A glutamine on a surface loop of the target, a Rieske domain-containing protein from Gammaproteobacteria, lies against the framework of the 115-residue nanobody studied here. From that glutamine the site runs past threonines and prolines to an acidic C-terminal tail. All structures and binding outcomes below are computational estimates, and none has been measured.

Target: MSDQRIVFSEDLQDGELRAIEHEGLHLLISRVAGQYFVTDNLCSHGRVLLSKGKLRGQHIICPLHGARFDVTTGQCLSGPTQQPLKTYPTERSTGELTILLEADESL

Starting nanobody: QVQLVESGGGLVQAGGSLRLSCAASGFTSRIHVMAWYRQAPGKEREWVAAIIVRNGITKYADSVKGRFTISRDNAKNTVYLQMNSLKPEDTAVYYCYVNSRSQYWGQGTQVTVSA

The two are predicted to dock like this:
């Protein structure tokens, strides 16, 4: 089970987000206060993309059921369900963001 | 394989303190985020606090800011919740949460704060 890396080279501004898809995995990239954070892009209780909403500070609201998530930690702050988003570690270098994908061994 | 074991709950009078522990074992991948949630009877589970493991940044729900402190022992993969100035409304089952390769939940520990 080898870990994979995704390189993201687009330079976002604070308050911006981007959806990317890698081998069926839906990821949300957010820039908050000069730093990048990566979470799942699917709402944890529904099959709707969080990227369809807007980032307000470090919070995003799922458009389906109104759950509020902190994109910096994945934590569910309010809403119909309190299931967090999975977060992904990153490494940043000049002009690049590397997202670390770890193989799932939960099966 | 993966286990999260909470401890430290109990009965305490308002104004008192408790320290919860969550021992994480069986992880073969990096732990990214550790957090505490709580659920009072008849209510939805709510987030309490989180720590980002890589950089140690902590975040708190407004209802506990200034009273609760989340911390972690890197050597033992253990996360703590120091709860001070406890109020009856803090009464709940407290759950440990870990984000690693997957998302994991503990079984919970009861905290009861009497008036």
């Amino acid at each position: 089970m080898s870990d994979q890396r995704i390189v993201f080279s687009e330079d976002l501004q604070d308050g911006e987000l981007r959806a990317i898809e890698h081998e069926g995995l839906h990821l949300l990239i957010s820039r908050v206060a000069g730093q990048y954070f990566v979470t799942d892009n699917l709402c944890s209780h529904g099959r709707v993309l969080l990227s369809k909403g807007k980032l307000r500070g470090q919070h995003i609201i799922c458009p389906l059921h109104g759950a509020r998530f902190d994109v910096t930690t994945g934590q569910c702050l309010s809403g119909p369900t309190q299931q967090p988003l999975k977060t992904y570690p990153t490494e940043r270098s000049t002009g690049e963001l590397t997202i670390l994908l770890e193989a799932d061994e939960s099966l | 394989q993966v286990q999260l074991v909470e401890s430290g709950g109990g009965l305490v009078q308002a104004g008192g303190s408790l320290r919860l522990s969550c021992a994480a074992s069986g992880f073969t991948s990096r732990i990214h985020v550790m957090a505490w949630y709580r659920q009072a009877p008849g209510k939805e589970r709510e987030w309490v606090a989180a720590i980002i493991v890589r950089n140690g940044i902590t975040k708190y729900a407004d209802s506990v800011k200034g009273r609760f402190t989340i911390s972690r022992d890197n050597a033992k993969n253990t996360v703590y919740l120091q709860m001070n100035s406890l109020k009856p409304e803090d009464t709940a089952v407290y759950y440990c949460y870990v984000n690693s390769r997957s998302q994991y939940w503990g079984q919970g520990t009861q905290v009861t704060v009497s008036a």

Numbering is sequential along each chain, with no antibody scheme applied. In the starting model, the glutamine, target Q75, hydrogen-bonds to binder Y37 and rests against binder W47. CDR2 covers target T72 and T73, while CDR3 follows target P84 to T87 and reaches the tail. Mutations are always in the binder, and each candidate is compared with the baseline, the best design so far.

## Candidate 1

R30->S/Y97->L/S102->R scores far below the baseline, with no reliable placement on the target. In CDR3, Y97 originally lies against target Q75 and P84, and S102 hydrogen-bonds to target D104; R30 in CDR1 only grazes the surface. Losing the ring or the hydroxyl could matter, but the effects cannot be separated.

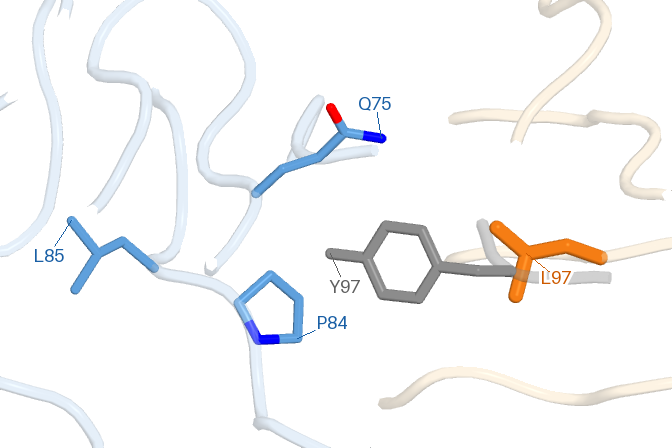
Y97->L near target Q75, P84 and L85, with the old side chain gray, the new one orange and target residues blue. Each close-up shows one of several predicted models, with close polar atoms joined by dashes; the text counts only contacts that most of the models share.

## Candidate 2

T28->Y/R30->A/K59->Y/R101->N is predicted to destabilize the complex severely, and its pose is uncertain. Both baseline salt bridges lose their positive partner: K59 in CDR2 pairs with target D70, and R101 in CDR3 with target E105. The T28 hydroxyl that bonds to target E105 is also replaced. Removing so much positive charge plausibly suits this acidic site poorly.

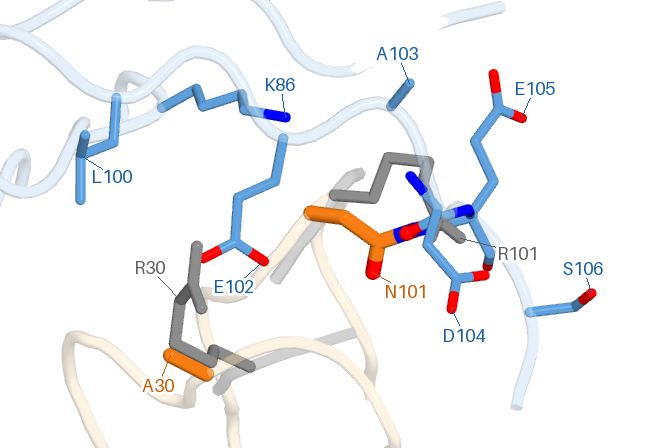
R101->N/R30->A beside target K86, L100 and E102 to S106.

## Candidate 3

With I52->T/K59->R/S100->R/R101->L, the design falls far below the baseline and finds no dependable pose. Threonine reduces the hydrophobic surface that I52 offers target T72 and T73, and leucine cannot reproduce the R101 salt bridge. Keeping a charge at 59 and adding one at 100 does not rescue the combination.

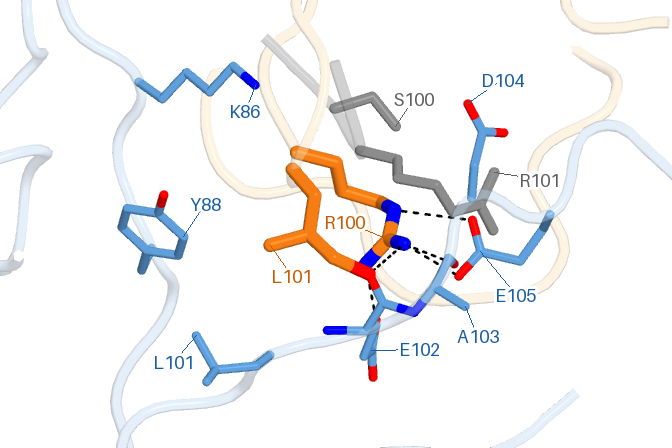
R101->L/S100->R near target K86, Y88 and L101 to E105.

## Candidate 4

R30->Y/I52->V/Y97->H is predicted to stabilize the complex. Where R30 only brushes the target, Y30 packs against target P89, L100, E102 and A103 and hydrogen-bonds to target K86. Nearby, binder H32 gains contact with target T87 and Y88.

The smaller V52 hardly reaches target T72 and T73, H97 keeps target P84 but leaves Q75, and binder K59 loses its salt bridge. Better coverage by CDR1 may outweigh these losses, though no mutation is tested alone. All three enter the baseline.

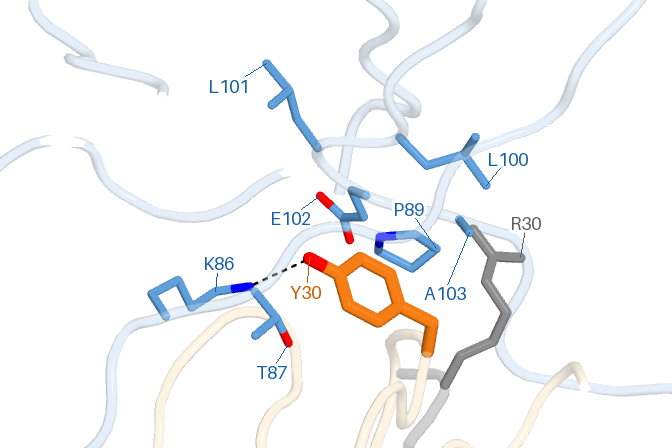
R30->Y among target K86, T87, P89 and L100 to A103.

## Candidate 5

R54->Y, a single mutation in CDR2, scores below the baseline. The arginine forms a salt bridge with target E91, whereas tyrosine makes no persistent contact, and binder Y30 also loses its bond to target K86. A neutral ring seems a poor substitute for a flexible cation beside this glutamate.

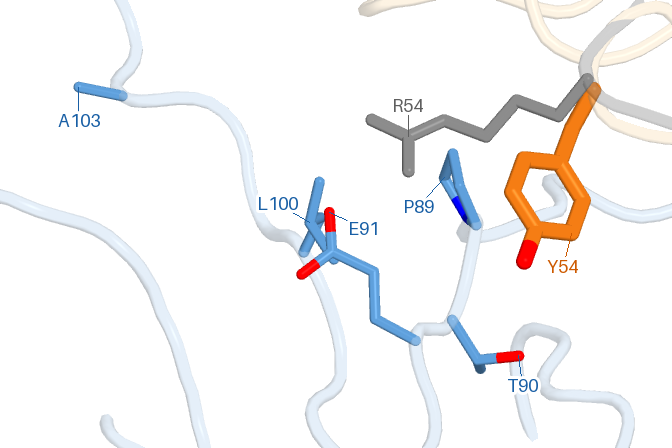
R54->Y near target P89, T90 and E91.

## Candidate 6

A large destabilization is predicted for T28->E/V33->N/R54->H/Q103->T, which cannot be placed with confidence. Glutamate at 28 could repel target E105, and asparagine makes the V33 contact with target T73 polar. Histidine probably gives up the salt bridge to target E91, while threonine may be too short for the Q103 bond to the backbone of target P84.

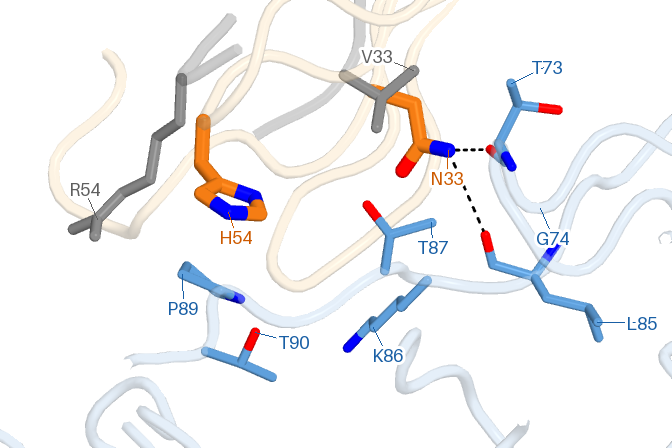
V33->N/R54->H near target T73, G74, T87 and T90.

## Candidate 7

S29->F/V33->Q/V52->I/S102->K scores far below the baseline, again without a settled pose. S29, V52 and S102 make only glancing contacts, so the clearest change is a polar amide replacing V33 against target T73. That echoes candidate 6, although crowding by the other, larger side chains is also possible.

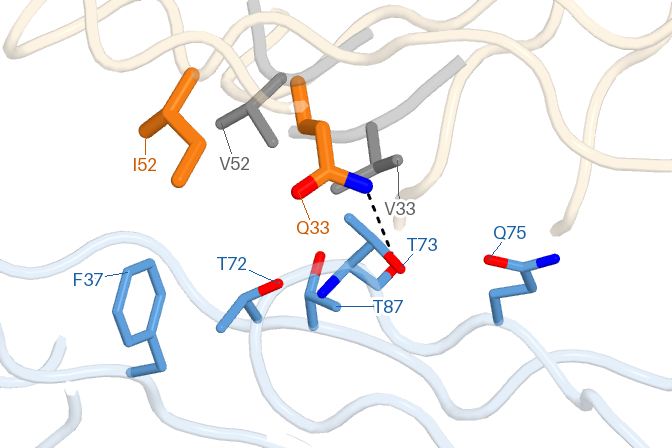
V33->Q/V52->I near target F37, T72, T73 and T87.

## Candidate 8

S29->W/S100->N/Q103->W is predicted to destabilize the complex sharply. W29 gains contact with target E102 and E105, and W103 lies on target Q83, P84 and K86. However, the hydrogen bonds from position 100 to target K86 and from 103 to the target P84 backbone disappear, as do those from binder Y30 and H32 to target K86 and T87. The added aromatic surface apparently fails to repay those polar contacts.

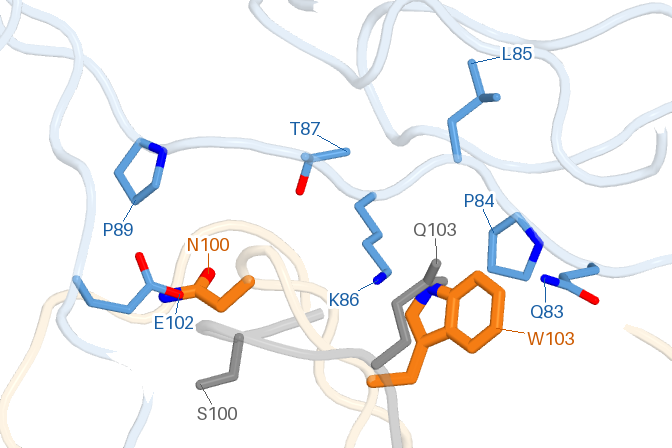
Q103->W/S100->N along target Q83 to T87.

## Candidate 9

R101->I alone drops the design far below the baseline and leaves its pose unresolved. In the current baseline, this CDR3 arginine packs against target E102 and forms a salt bridge with it. Isoleucine is shorter, branched and uncharged, so the result suggests that reach and polarity matter here.

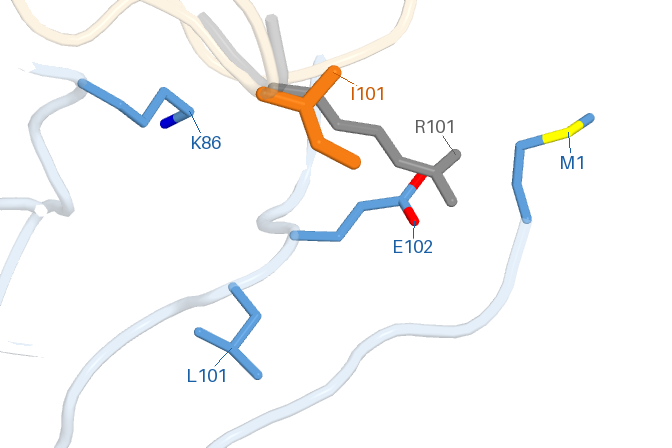
R101->I, laid onto the baseline pose, near target K86, L101 and E102.

## Candidate 10

Y30->W/A35->V/A50->L/N99->Y is predicted to be strongly destabilizing, and no credible pose emerges. Every side chain grows. A35 and A50 sit next to target Q75, where room may be limited, and tryptophan lacks the Y30 hydroxyl. In CDR3, a bulky ring replaces the N99 amide that bonds to the backbone of target L85 and T87.

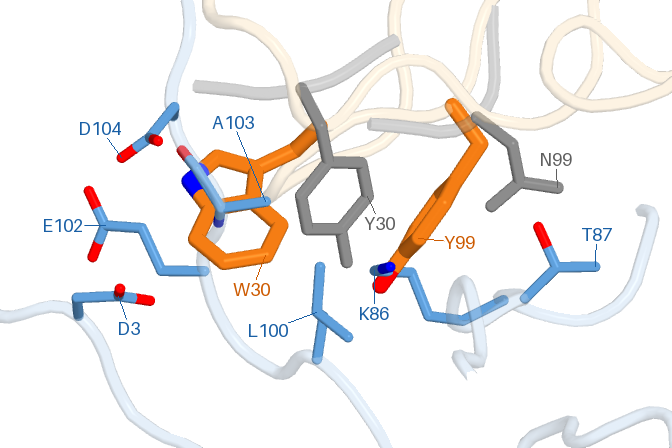
N99->Y/Y30->W, laid onto the baseline pose, near target K86, T87, L100 and E102.

## Candidate 11

H32->W/R54->K/K59->V/S100->Q scores above the baseline. The nanobody shifts on the target. W32 keeps the packing on target Y88 and P89 but gives up the histidine's bond to T87, against which binder V33 now rests. Q100 hydrogen-bonds to target E102, replacing the serine's backbone bond to target K86, and binder A50 and V52 settle onto target T73 and T72.

K54 and V59 make only light contact, so neither the salt bridge to target E91 nor the bond to target Q58 is indispensable. The gain may come from the new seating as a whole. All four mutations are carried forward.

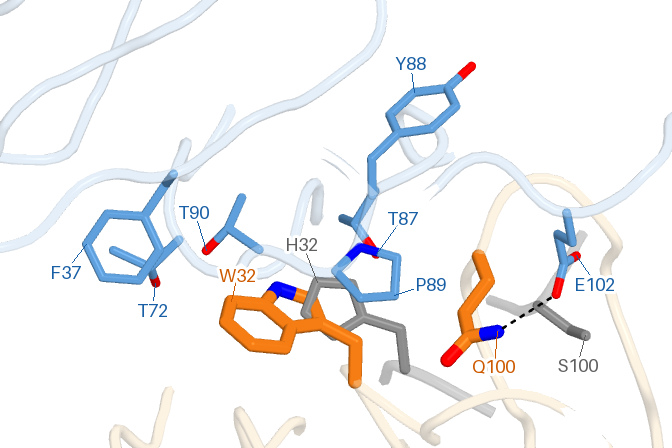
H32->W/S100->Q near target T87 to T90 and E102.

## Candidate 12

For S29->V/Y30->R/V52->D/V59->I, the prediction is a much less stable complex. V29 gains packing on target E102, and I59 on target D70, T73 and Q75. But R30 and D52 scarcely touch target P89 and T72, where their predecessors pack, and binder N55 loses its bond to target Q35. Placing charges at two packing positions is a plausible cause.

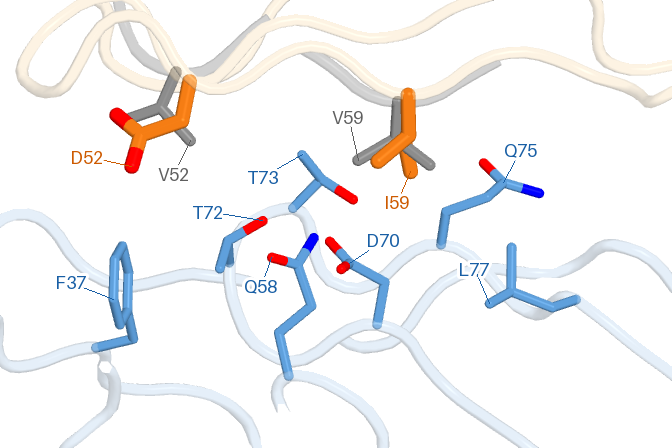
V59->I/V52->D near target F37, D70, T72, T73 and Q75.

## Candidate 13

I57->V/N99->D/S102->I scores far below the baseline, with no trustworthy pose. N99 now bonds to the backbone of target T73 and L85; aspartate has a similar shape but cannot donate hydrogen bonds to carbonyls. Valine also trims the I57 side chain lying on target F37 and T72, and isoleucine adds branching beside target E102. Any of these could contribute.

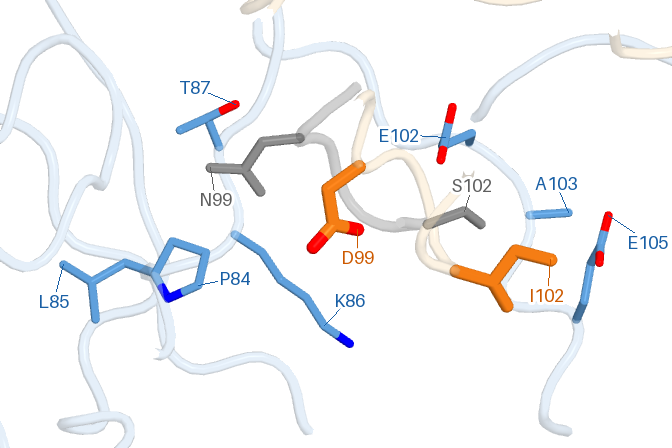
N99->D/S102->I, laid onto the baseline pose, near target P84 to T87 and E102.

## Candidate 14

Changing three consecutive CDR3 residues, N99->Q/Q100->S/R101->L, is predicted to destabilize the complex greatly. Its placement is uncertain. Glutamine may overshoot the backbone groups that N99 reaches, serine may fall short of target E102, and leucine cannot form the salt bridge that R101 now makes with target D104.

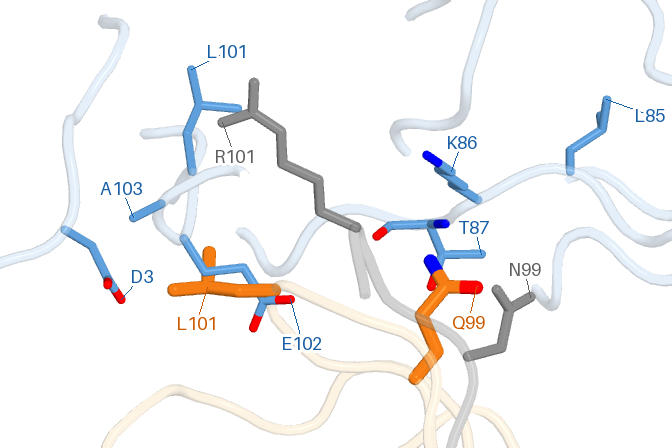
R101->L/N99->Q, laid onto the baseline pose, near target L85 to T87 and L101 to A103.

## Candidate 15

R101->K scores below the baseline. Lysine keeps the backbone bond to target K86 and the packing on target Y88 and E102. It loses contact with target L25, the salt bridge to target D104, and the bonds to the backbone of target T87 and E102. Charge alone therefore seems insufficient: arginine's flat guanidinium can donate hydrogen bonds in several directions.

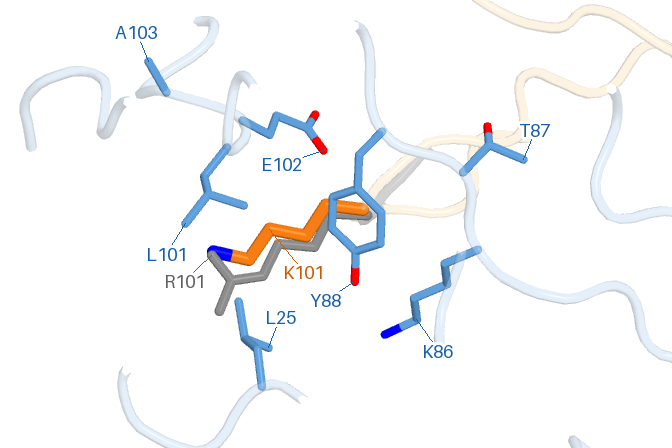
R101->K among target L25, K86, T87, Y88 and E102.

## Candidate 16

S29->E/Y30->F/I57->F/R101->G lands far below the baseline and yields no convincing pose. Glycine removes the whole R101 side chain, which could suffice given candidates 9 and 15. Glutamate also brings negative charge near target D3 and E102, while the phenylalanines alter surfaces facing target P89 and F37.

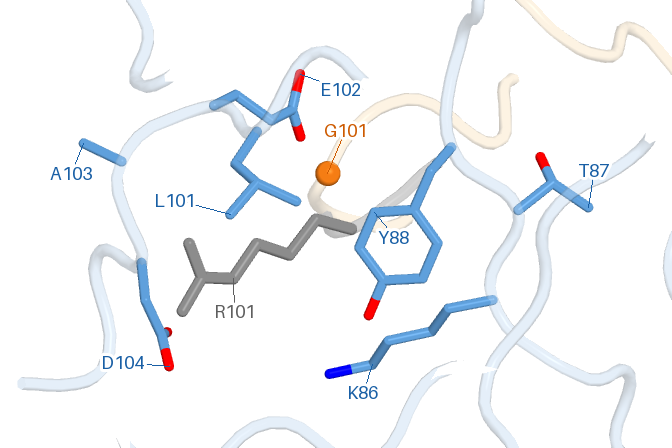
R101->G, laid onto the baseline pose, near target K86 to Y88 and L101 to D104.

## Candidate 17

The single CDR3 mutation S102->Y is predicted to stabilize the complex. Serine contributes a backbone hydrogen bond to target E102; tyrosine instead lies across target E102, A103 and D104. Binder V2, F27 and T28 all gain contact with target E105, although R101 stops packing on target L25 and D104. The ring probably gives the tail a broad surface to rest on, helping it meet CDR1. Y102 joins the baseline.

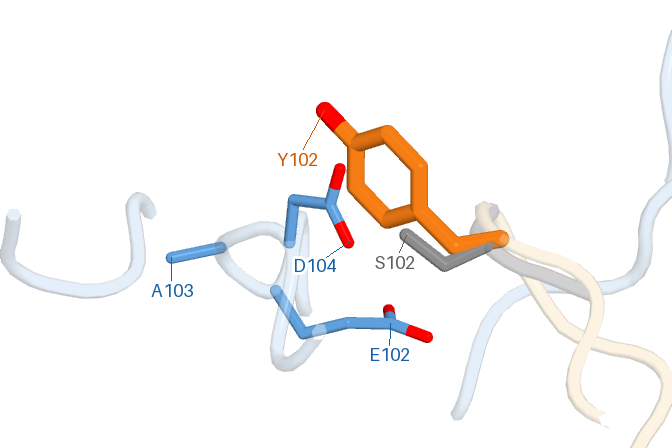
S102->Y against target E102, A103 and D104.

## Candidate 18

S29->R/Q100->Y/R101->Q/Y104->R scores far below the baseline, and its pose is unreliable. Each replaced residue hydrogen-bonds to the tail: S29 to target E105, Q100 and R101 to target E102, and Y104 to target D104 and E105. Despite the added net positive charge, the combination fares poorly, suggesting that specific geometry matters more than overall attraction.

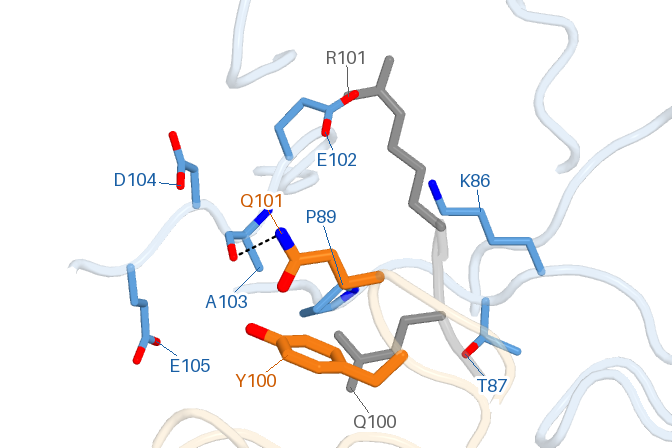
R101->Q/Q100->Y near target K86, T87 and E102 to E105.

## What the predictions favor

Candidate 17 is the best design overall. It scores far above the starting nanobody, has a confidently modelled interface, and carries R30->Y/H32->W/I52->V/R54->K/K59->V/Y97->H/S100->Q/S102->Y.

Final nanobody: QVQLVESGGGLVQAGGSLRLSCAASGFTSYIWVMAWYRQAPGKEREWVAAIVVKNGITVYADSVKGRFTISRDNAKNTVYLQMNSLKPEDTAVYYCHVNQRYQYWGQGTQVTVSA

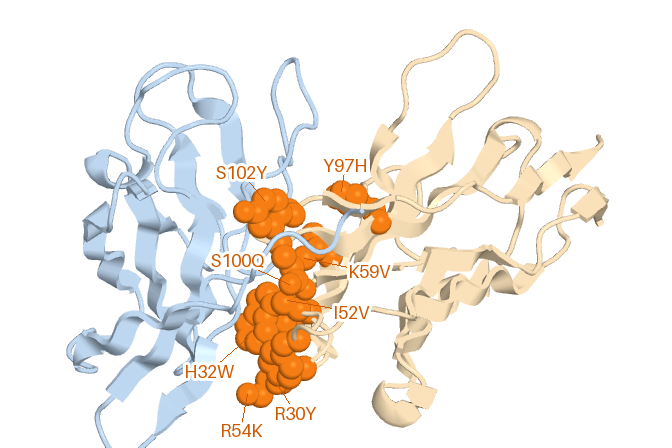
The final complex, with the target pale blue, the binder pale orange and side chains that differ from the start as orange spheres.

The predictions favor a CDR3 fitted closely to the target's backbone and acidic tail. Single mutations give the firmest evidence: arginine at binder 101, against target Y88, L101 and E102, outperforms lysine and isoleucine, and tyrosine at 102 outperforms serine. The models also support a short amide at 99 for the backbone of target T73 and L85, and glutamine at 100 for target E102. The hydroxyl-bearing binder residues T28, S29 and Y104 hold target E105.

Elsewhere, the favored design places an aromatic at binder 32 on target P89, and compact hydrophobic side chains at 33, 50, 52 and 57 over target F37, T72, T73 and T87. Framework Y37 and W47 stay against target Q75. Y30, K54, V59 and H97 arrive in improving combinations but are not prominent in the final interface, so their individual value is uncertain.

The predictions argue against replacing binder R101 or putting tyrosine at 54. More tentatively, since the evidence comes from combined mutations, they disfavor changing N99, making 33 or 52 polar, putting acids at 28 or 29, and adding positive charge at the expense of existing hydrogen bonds.